An exposed β-strand poses a double problem in recognition. Its backbone offers hydrogen bonds to any strand that lines up beside it, while the surrounding side chains, here a mixture of nonpolar, acidic and basic groups, each ask for a different partner. The target is a DUF2493 domain-containing protein from Enterobacterales, and the binder is a 69-residue miniprotein. All structures and outcomes here are computed, and no experiment supports these judgments of interface quality.

Target sequence: MRVLICAGRFYADIHSVTRVLDLYHQSIAISVVIHGGHQSLGGVIEGWARENSAHVVRYPANWSLYGKYAEIRRNLFMLEDSQPELLLAFPGGEDTADCIKLARNAGIKVIEVEI

Starting binder: MKKSRIFLFINPDTSVRDFKNLILVVYDEDGNEKEFDLSKMTTHFEAFDFLVEHFKGSDDYTAEVKPKQ

Backbone model:
């Protein structure tokens, strides 16, 4: 299963992320985790993938080229290119809301994780 | 049984769809690198599928899609 993960820049609840990933992995084996490379969460996601023998594909935003539009451009490209089967959305701000909106518009299943 | 694991970076700018000007660079655990031409691909995620198919075994690999020099 291709799983996209998004969360707010300051979201750092590693136990919630790990618990949710473990839960879905036990139900439907996660083969690859896809993410945008958030500072707080990116290391947790990649650490989880290492422990569970899952692949990682990272889509970083290009801040130097696109400035304030970097995340919007990355989100659209990331979804179009990787075609994830599930979005796991953790609490976040405008970037996370944009990611949820794009995924729903593309018919991708979205799970919004509560604390 | 451990399977190989891929970490892939995808460049997000608009030039990344010009696959004739992109390469895939793969690094093994010892830091050795191999380069692959992407000119026949239509998405960056096809580079990921290529890596999974061709880099089997128990090793981990880091890879990136980047512009040709």
């Amino acid at each position: 299963m291709r799983v996209l993960i998004c969360a707010g820049r300051f979201y750092a609840d590693i136990h919630s992320v790990t618990r949710v990933l473990d839960l879905y992995h036990q139900s439907i084996a996660i083969s690859v985790v896809i993410h945008g490379g958030h500072q707080s969460l990116g290391g947790v996601i990649e650490g989880w993938a290492r422990e569970n023998s899952a692949h990682v594909v990272r889509y970083p935003a290009n801040w130097s080229l696109y400035g304030k539009y970097a995340e919007i451009r990355r989100n659209l490209f990331m979804l179009e290119d990787s075609q994830p089967e599930l979005l796991l959305a953790f609490p976040g701000g405008e970037d996370t809301a944009d990611c949820i909106k794009l995924a729903r518009n593309a018919g991708i299943k979205v799970i919004e994780v509560e604390i | 049984m451990k399977k190989s694991r891929i970490f892939l970076f995808i460049n997000p700018d608009t030039s990344v769809r010009d696959f004739k000007n992109l390469i895939l660079v793969v690094y093994d655990e010892d830091g050795n690198e191999k380069e692959f031409d992407l000119s026949k691909m239509t998405t960056h995620f096809e580079a990921f599928d290529f890596l999974v198919e061709h880099f089997k075994g128990s090793d981990d690999y880091t890879a990136e899609v980047k512009p040709k020099q």

In the starting model, the binder's first strand pairs with the target's through backbone hydrogen bonds from Ile6, Leu8 and Ile10 to target Val56 and Arg58. The binder's first helix brings His44, Phe45 and Phe48 against the adjoining surface. Each variant is made from, and compared with, the best design so far, called the working design. Mutations always refer to the binder.

Phe48Met is predicted to be damaging. The phenylalanine ring lies against target Val32, His55 and Val57, whereas methionine keeps only His55. Both side chains are nonpolar, so the likely difference is shape: a flexible chain covers this patch less well than a broad ring.

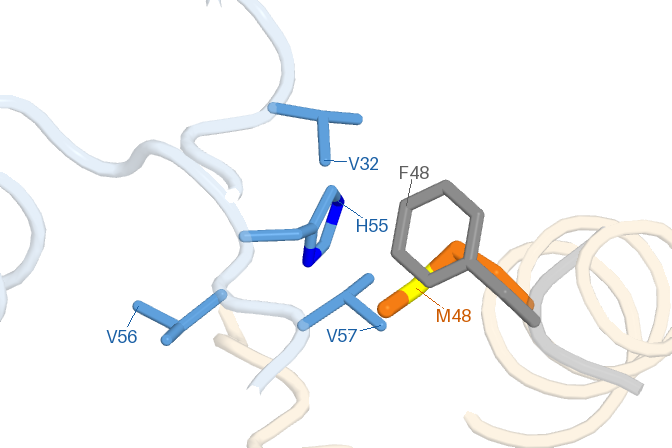
Phe48Met beside target Val32, His55 and Val57, with the old side chain gray, the new one orange and target residues blue. Throughout, dashed lines are the polar contacts of just the one model drawn; the discussion ignores those that don't recur across predictions.

With Ile6Gln + Phe7Thr + Leu8Ala + Phe9Lys, the modelled interaction gets far weaker, and the binder can no longer be placed reliably. These strand residues had touched target Glu46 and the stretch from His55 to Arg58. Their backbone could still form hydrogen bonds, which suggests that pairing needs support from side chains, though no single mutation can be blamed.

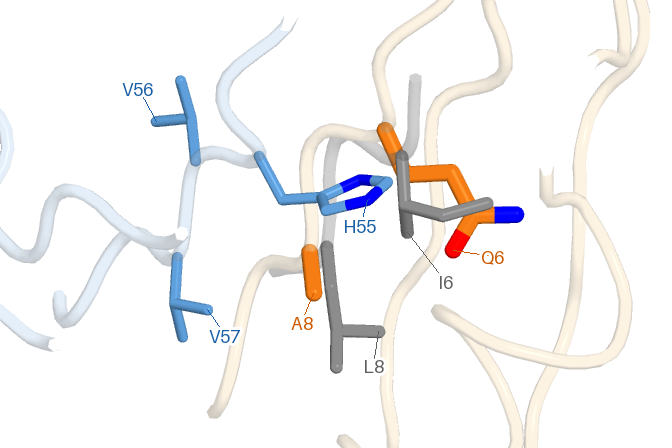
Leu8Ala and Ile6Gln near target His55, Val56 and Val57.

Phe9Arg + Arg17Lys + Phe45Lys + Val52Lys is expected to hurt badly, leaving the binding mode uncertain. Phe45 had occupied a pocket formed by target Arg2, Ile34, Val57, Asp81 and Ser82, where a lysine charge may be costly to bury. Arg9 would also bring a positive charge toward target Arg58. Either could contribute.

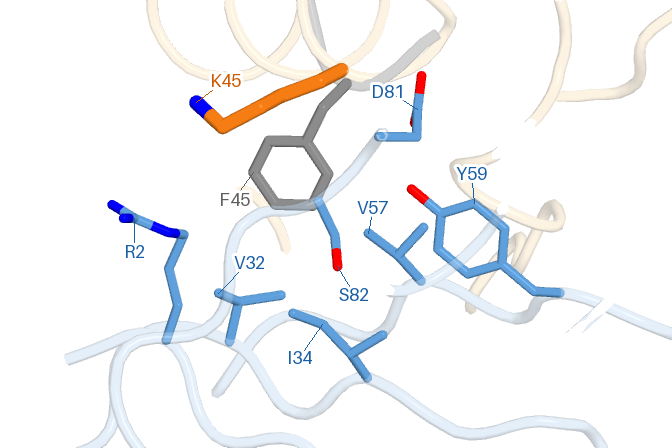
Phe45Lys, overlaid on the earlier pose, among target Arg2, Ile34, Val57 and Asp81.

Leu8Val + Pro12Val + Arg17Trp + Phe45Met is far inferior by the score and yields no dependable complex. The replacements are all hydrophobic, but they reshape the contacts with target Val57, the Pro60 loop and the pocket around Ile34, and remove the partner of a salt bridge with target Glu80. Hydrophobicity alone appears insufficient.

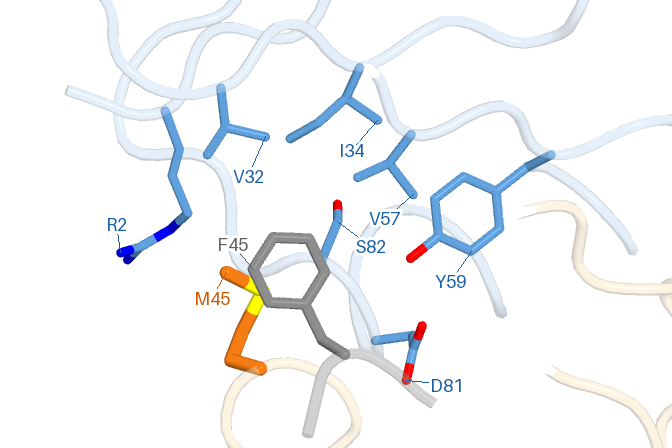
Phe45Met among target Arg2, Ile34, Val57 and Asp81.

Asp60Lys is predicted to be severely damaging, and the docking becomes uncertain. Asp60, on the binder's fourth strand, forms a salt bridge with target Arg50. Reversing its charge presumably turns attraction into repulsion, and this one mutation suffices to unsettle the model.

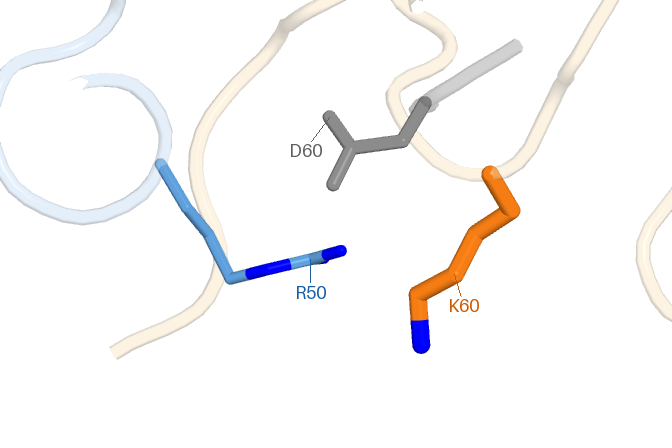
Asp60Lys and target Arg50.

Arg5Phe is predicted to be advantageous and becomes the working design. Arg5, early in the first strand, touched target Arg50 and Ser53, placing two positive charges close together. Phenylalanine rests against target Ala49, Arg50, His55 and Val56, so the benefit probably combines relief of repulsion with better nonpolar contact. Elsewhere, binder Phe7 reaches target Arg58, while binder Val52 leaves His55.

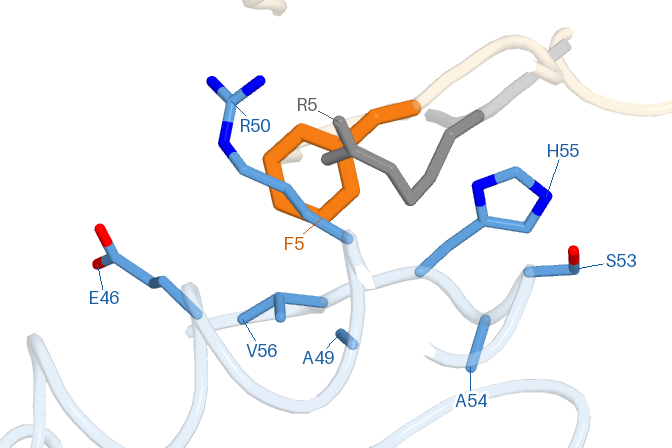
Arg5Phe among target Ala49, Arg50, His55 and Val56.

Phe7Lys + Ser15Gln is expected to help, and both mutations are carried forward. Lys7 retains the ring's contacts with target Glu46 and Val56, gives up Arg58, and forms a salt bridge with Glu46. In the following loop, Ser15 only grazed target Tyr66, whereas Gln15 donates a hydrogen bond to the backbone of target Pro60 and meets Phe77. Both changes offer plausible gains, which this variant cannot separate.

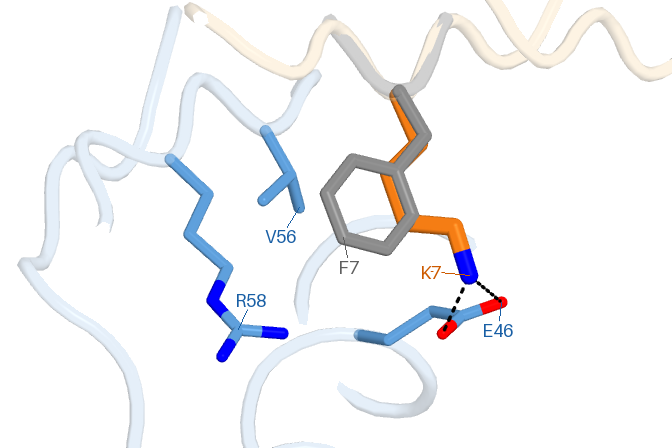
Phe7Lys beside target Glu46, Val56 and Arg58.

The modelled interaction becomes much weaker with Lys7Phe + Gln15Asp. Phe7 recovers its earlier contacts at the price of the salt bridge, and the short aspartate makes no lasting contact with the target. Binder Val16 and Arg17 now touch target Phe77, evidently without compensating. Since Phe7 was present in earlier working designs, Asp15 may carry a penalty of its own.

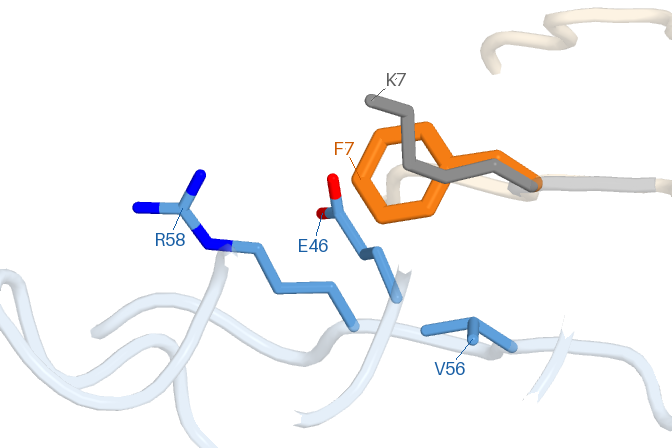
Lys7Phe beside target Glu46, Val56 and Arg58.

Lys7Arg + Leu8Ser + Ile10Ser + Asp60Tyr is predicted to be highly damaging, with no trustworthy placement of the binder. Arginine preserves the charge at position 7, but the serines strip away nonpolar surface that covered target Val57 and Tyr59, and tyrosine cannot form the salt bridge with Arg50. The individual costs remain unresolved.

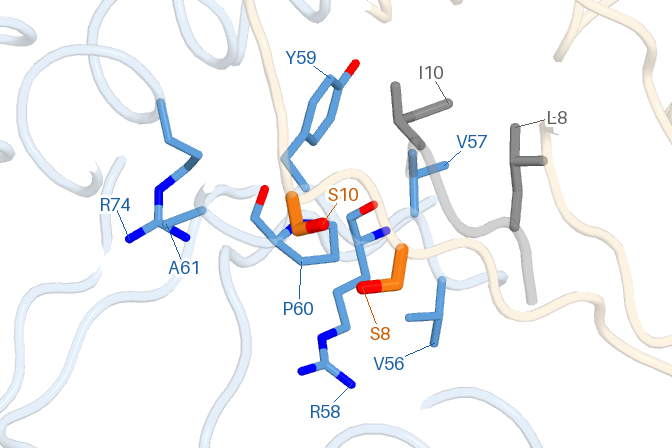
Ile10Ser and Leu8Ser, overlaid on the earlier pose, along target Val56 to Ala61.

By the score, Phe5Arg + Ile6Phe + Gln15Gly + Phe48His is greatly inferior, and its orientation on the target is undetermined. It restores the positive charge near target Arg50, enlarges a residue beside His55, removes the side chain that reached Pro60, and offers a more polar ring to Val32 and Val57. Several liabilities probably add together.

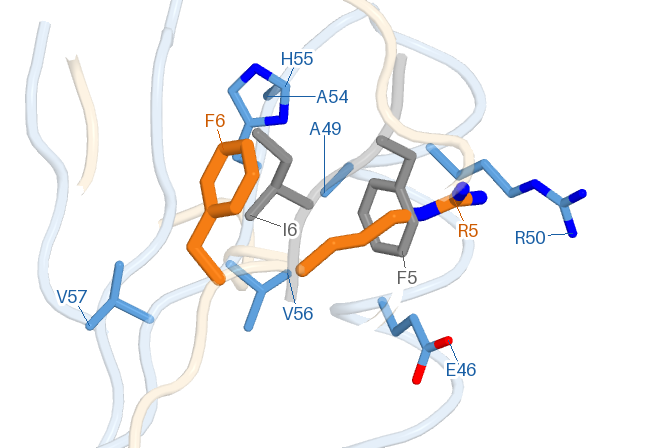
Phe5Arg and Ile6Phe, overlaid on the earlier pose, near target Arg50, His55 and Val56.

Gln15Asn is expected to hurt. Asparagine has the same amide on a chain one methylene shorter, and it loses both the hydrogen bond to target Pro60 and the contact with Phe77. Neighboring binder residues adjust, with Pro12 forming a backbone hydrogen bond to target Asn62, but reach seems to matter at position 15.

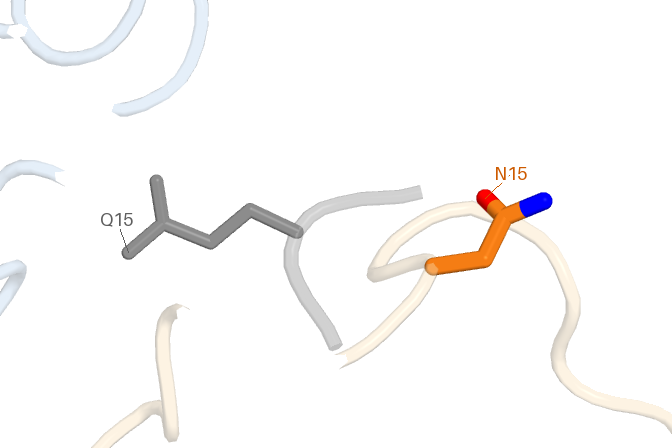
Gln15Asn, with the old binder overlaid on the new pose and no target residue close enough to draw.

Lys3Glu makes the modelled interaction weaker. Either residue in this loop merely brushes target Ser53, and the only new contact is between binder Phe9 and target Pro60. The contacts do not explain the loss.

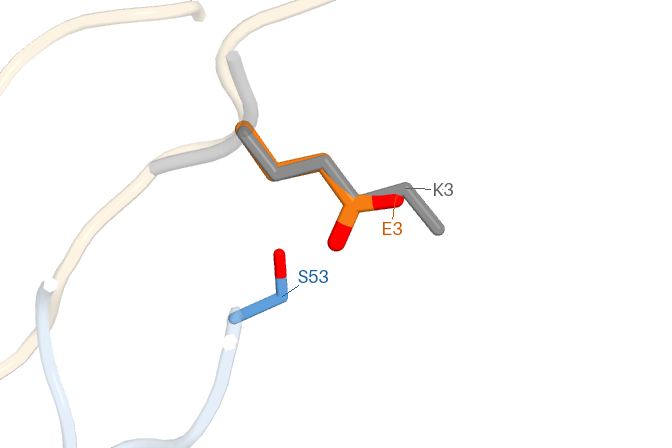
Lys3Glu near target Ser53.

Phe9Ile + Asp13Glu is superior by the score and becomes the working design. Ile9 keeps the contact with target Arg58 and adds Pro60, while loop position 13 stays at the fringe of target Asn62. Binder Lys7 holds its salt bridge, though it fits less closely against Glu46 and sits near the like charge of Arg58. Isoleucine's branched side chain favors strands and may explain the gain, but it is not tested alone.

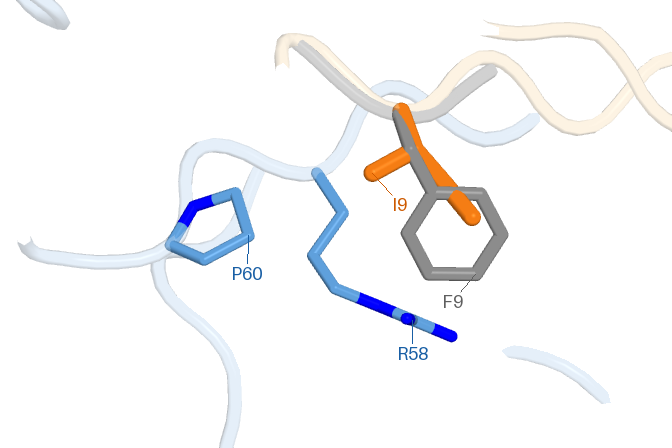
Phe9Ile beside target Arg58 and Pro60.

Thr43Ser + Phe48Leu is predicted to be damaging. Position 43 remains marginal to target Asp81, but Leu48 retains only Val32, losing His55 and Val57. Binder Leu8 also leaves Val57, although Val52 regains His55. Together with the methionine result, this suggests that position 48 needs the breadth of phenylalanine.

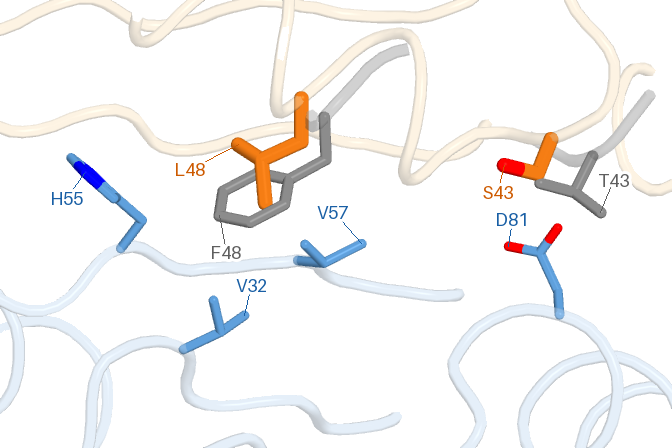
Phe48Leu and Thr43Ser with target Val32, His55, Val57 and Asp81.

With Asn11Gln + Val16Gly + Asp37Ser + Glu46Gln, the modelled interaction gets stronger, and all four are kept. None of the new residues touches the target consistently, and of the old ones only Val16 skimmed Phe77. Binder Ile10 gains contact with target Phe77, while Gln15 loses its hydrogen bond to Pro60. Altered loop flexibility or the removal of acidic groups might contribute, but the contacts give no clear explanation.

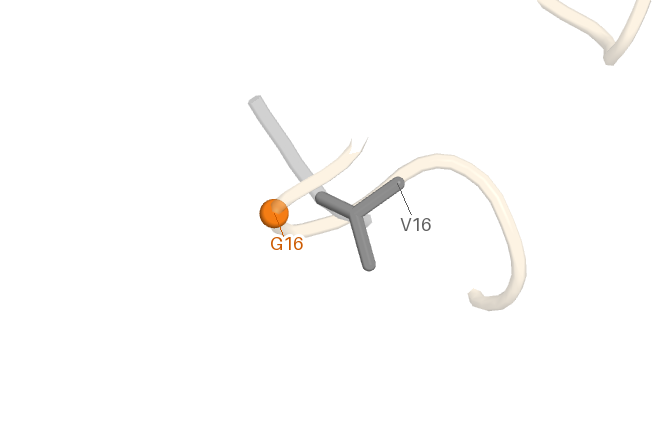
Val16Gly, with no target residue close enough to draw.

Gln15Glu + Phe45Leu is expected to hurt considerably. Glu15 stays against target Phe77 and gains a salt bridge with Arg73. Leu45, however, keeps only target Arg2, losing Ile34, Val57, Ser82 and Asp81. The backbone hydrogen bonds from binder positions 44 and 45 to Asp81 disappear, although His44 forms another hydrogen bond to that residue. An underfilled pocket is the likelier cause, and the new ion pair does not rescue the variant.

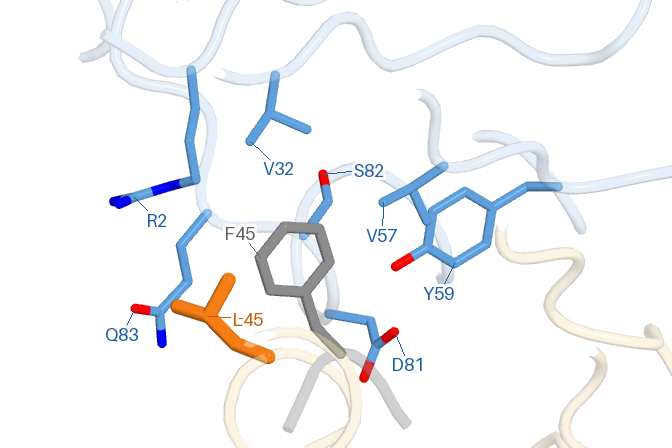
Phe45Leu among target Arg2, Val32, Val57 and Asp81.

His44Gln + Asp60Gln proves inferior by the score. Gln44 keeps target Phe77 and the backbone hydrogen bond to Asp81, but fits less closely against Asp81, and binder Ile10 loses Phe77. Gln60 replaces the salt bridge to target Arg50 with a hydrogen bond. A milder loss than with Asp60Lys is consistent with neutralizing a useful charge instead of reversing it, though position 44 may share the cost.

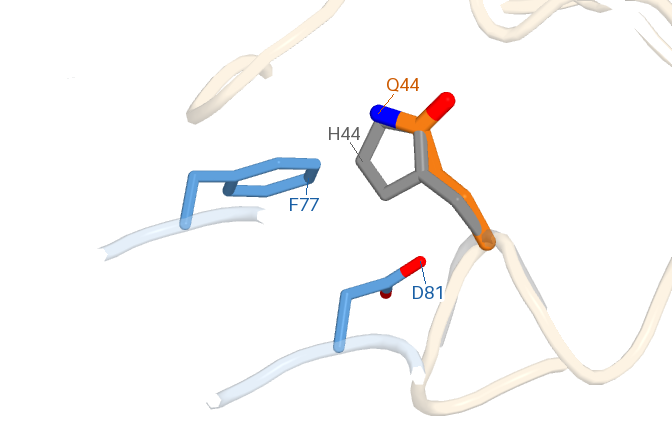
His44Gln beside target Phe77 and Asp81.

Phe5Trp + Thr43Lys is predicted to be tolerated, with essentially no change, so the working design stands. Trp5 keeps target Arg50 and Val56, trading Ala49 and His55 for a hydrogen bond to the backbone of Ala54. Lys43 makes only glancing contact with target Glu80, Asp81 and Gln83. Position 5 appears to accept either aromatic ring, unless the two mutations offset each other.

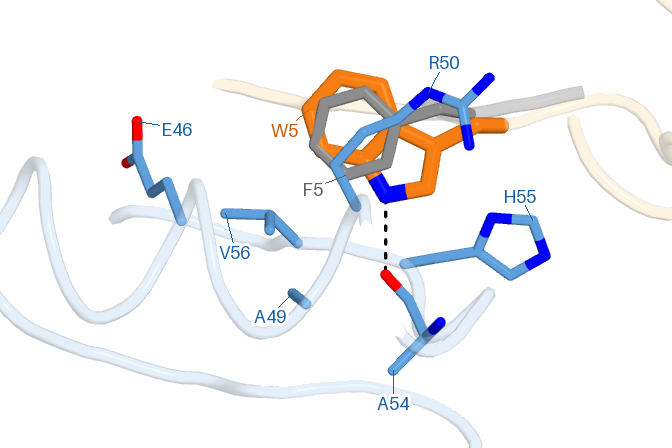
Phe5Trp among target Ala49, Arg50, Ala54 and Val56.

The best design overall therefore carries Arg5Phe + Phe7Lys + Phe9Ile + Asn11Gln + Asp13Glu + Ser15Gln + Val16Gly + Asp37Ser + Glu46Gln. Its interface is modelled with confidence and is predicted to be far superior to the starting one.

Final binder: MKKSFIKLIIQPETQGRDFKNLILVVYDEDGNEKEFSLSKMTTHFQAFDFLVEHFKGSDDYTAEVKPKQ

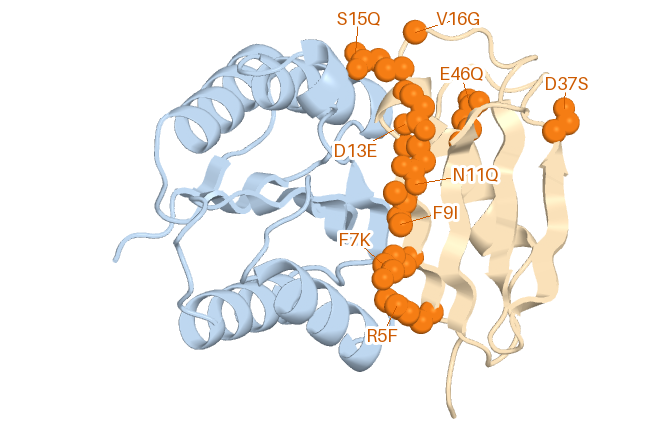
The final complex, with the target pale blue, the binder pale orange and side chains that differ from the start as orange spheres.

For this target, the predictions favor a strand paired with Val56 and Arg58 and supported by nonpolar side chains at binder positions 6, 8, 9 and 10. They favor phenylalanine at 45, filling the pocket by target Ile34 and Val57, and at 48, spanning target Val32, His55 and Val57. Near target Arg50, the preferred arrangement is an uncharged aromatic residue at binder position 5 and aspartate at 60. Glutamine at 15 has the length to reach target Phe77. Lysine at 7, facing target Glu46, and histidine at 44, against Phe77 and Asp81, belong to the favored pattern, although neither is tested alone. The models argue against positive charge beside target Arg50, shorter side chains at 15, small polar replacements along the paired strand, and slimmer substitutes for the two helix phenylalanines, even hydrophobic ones.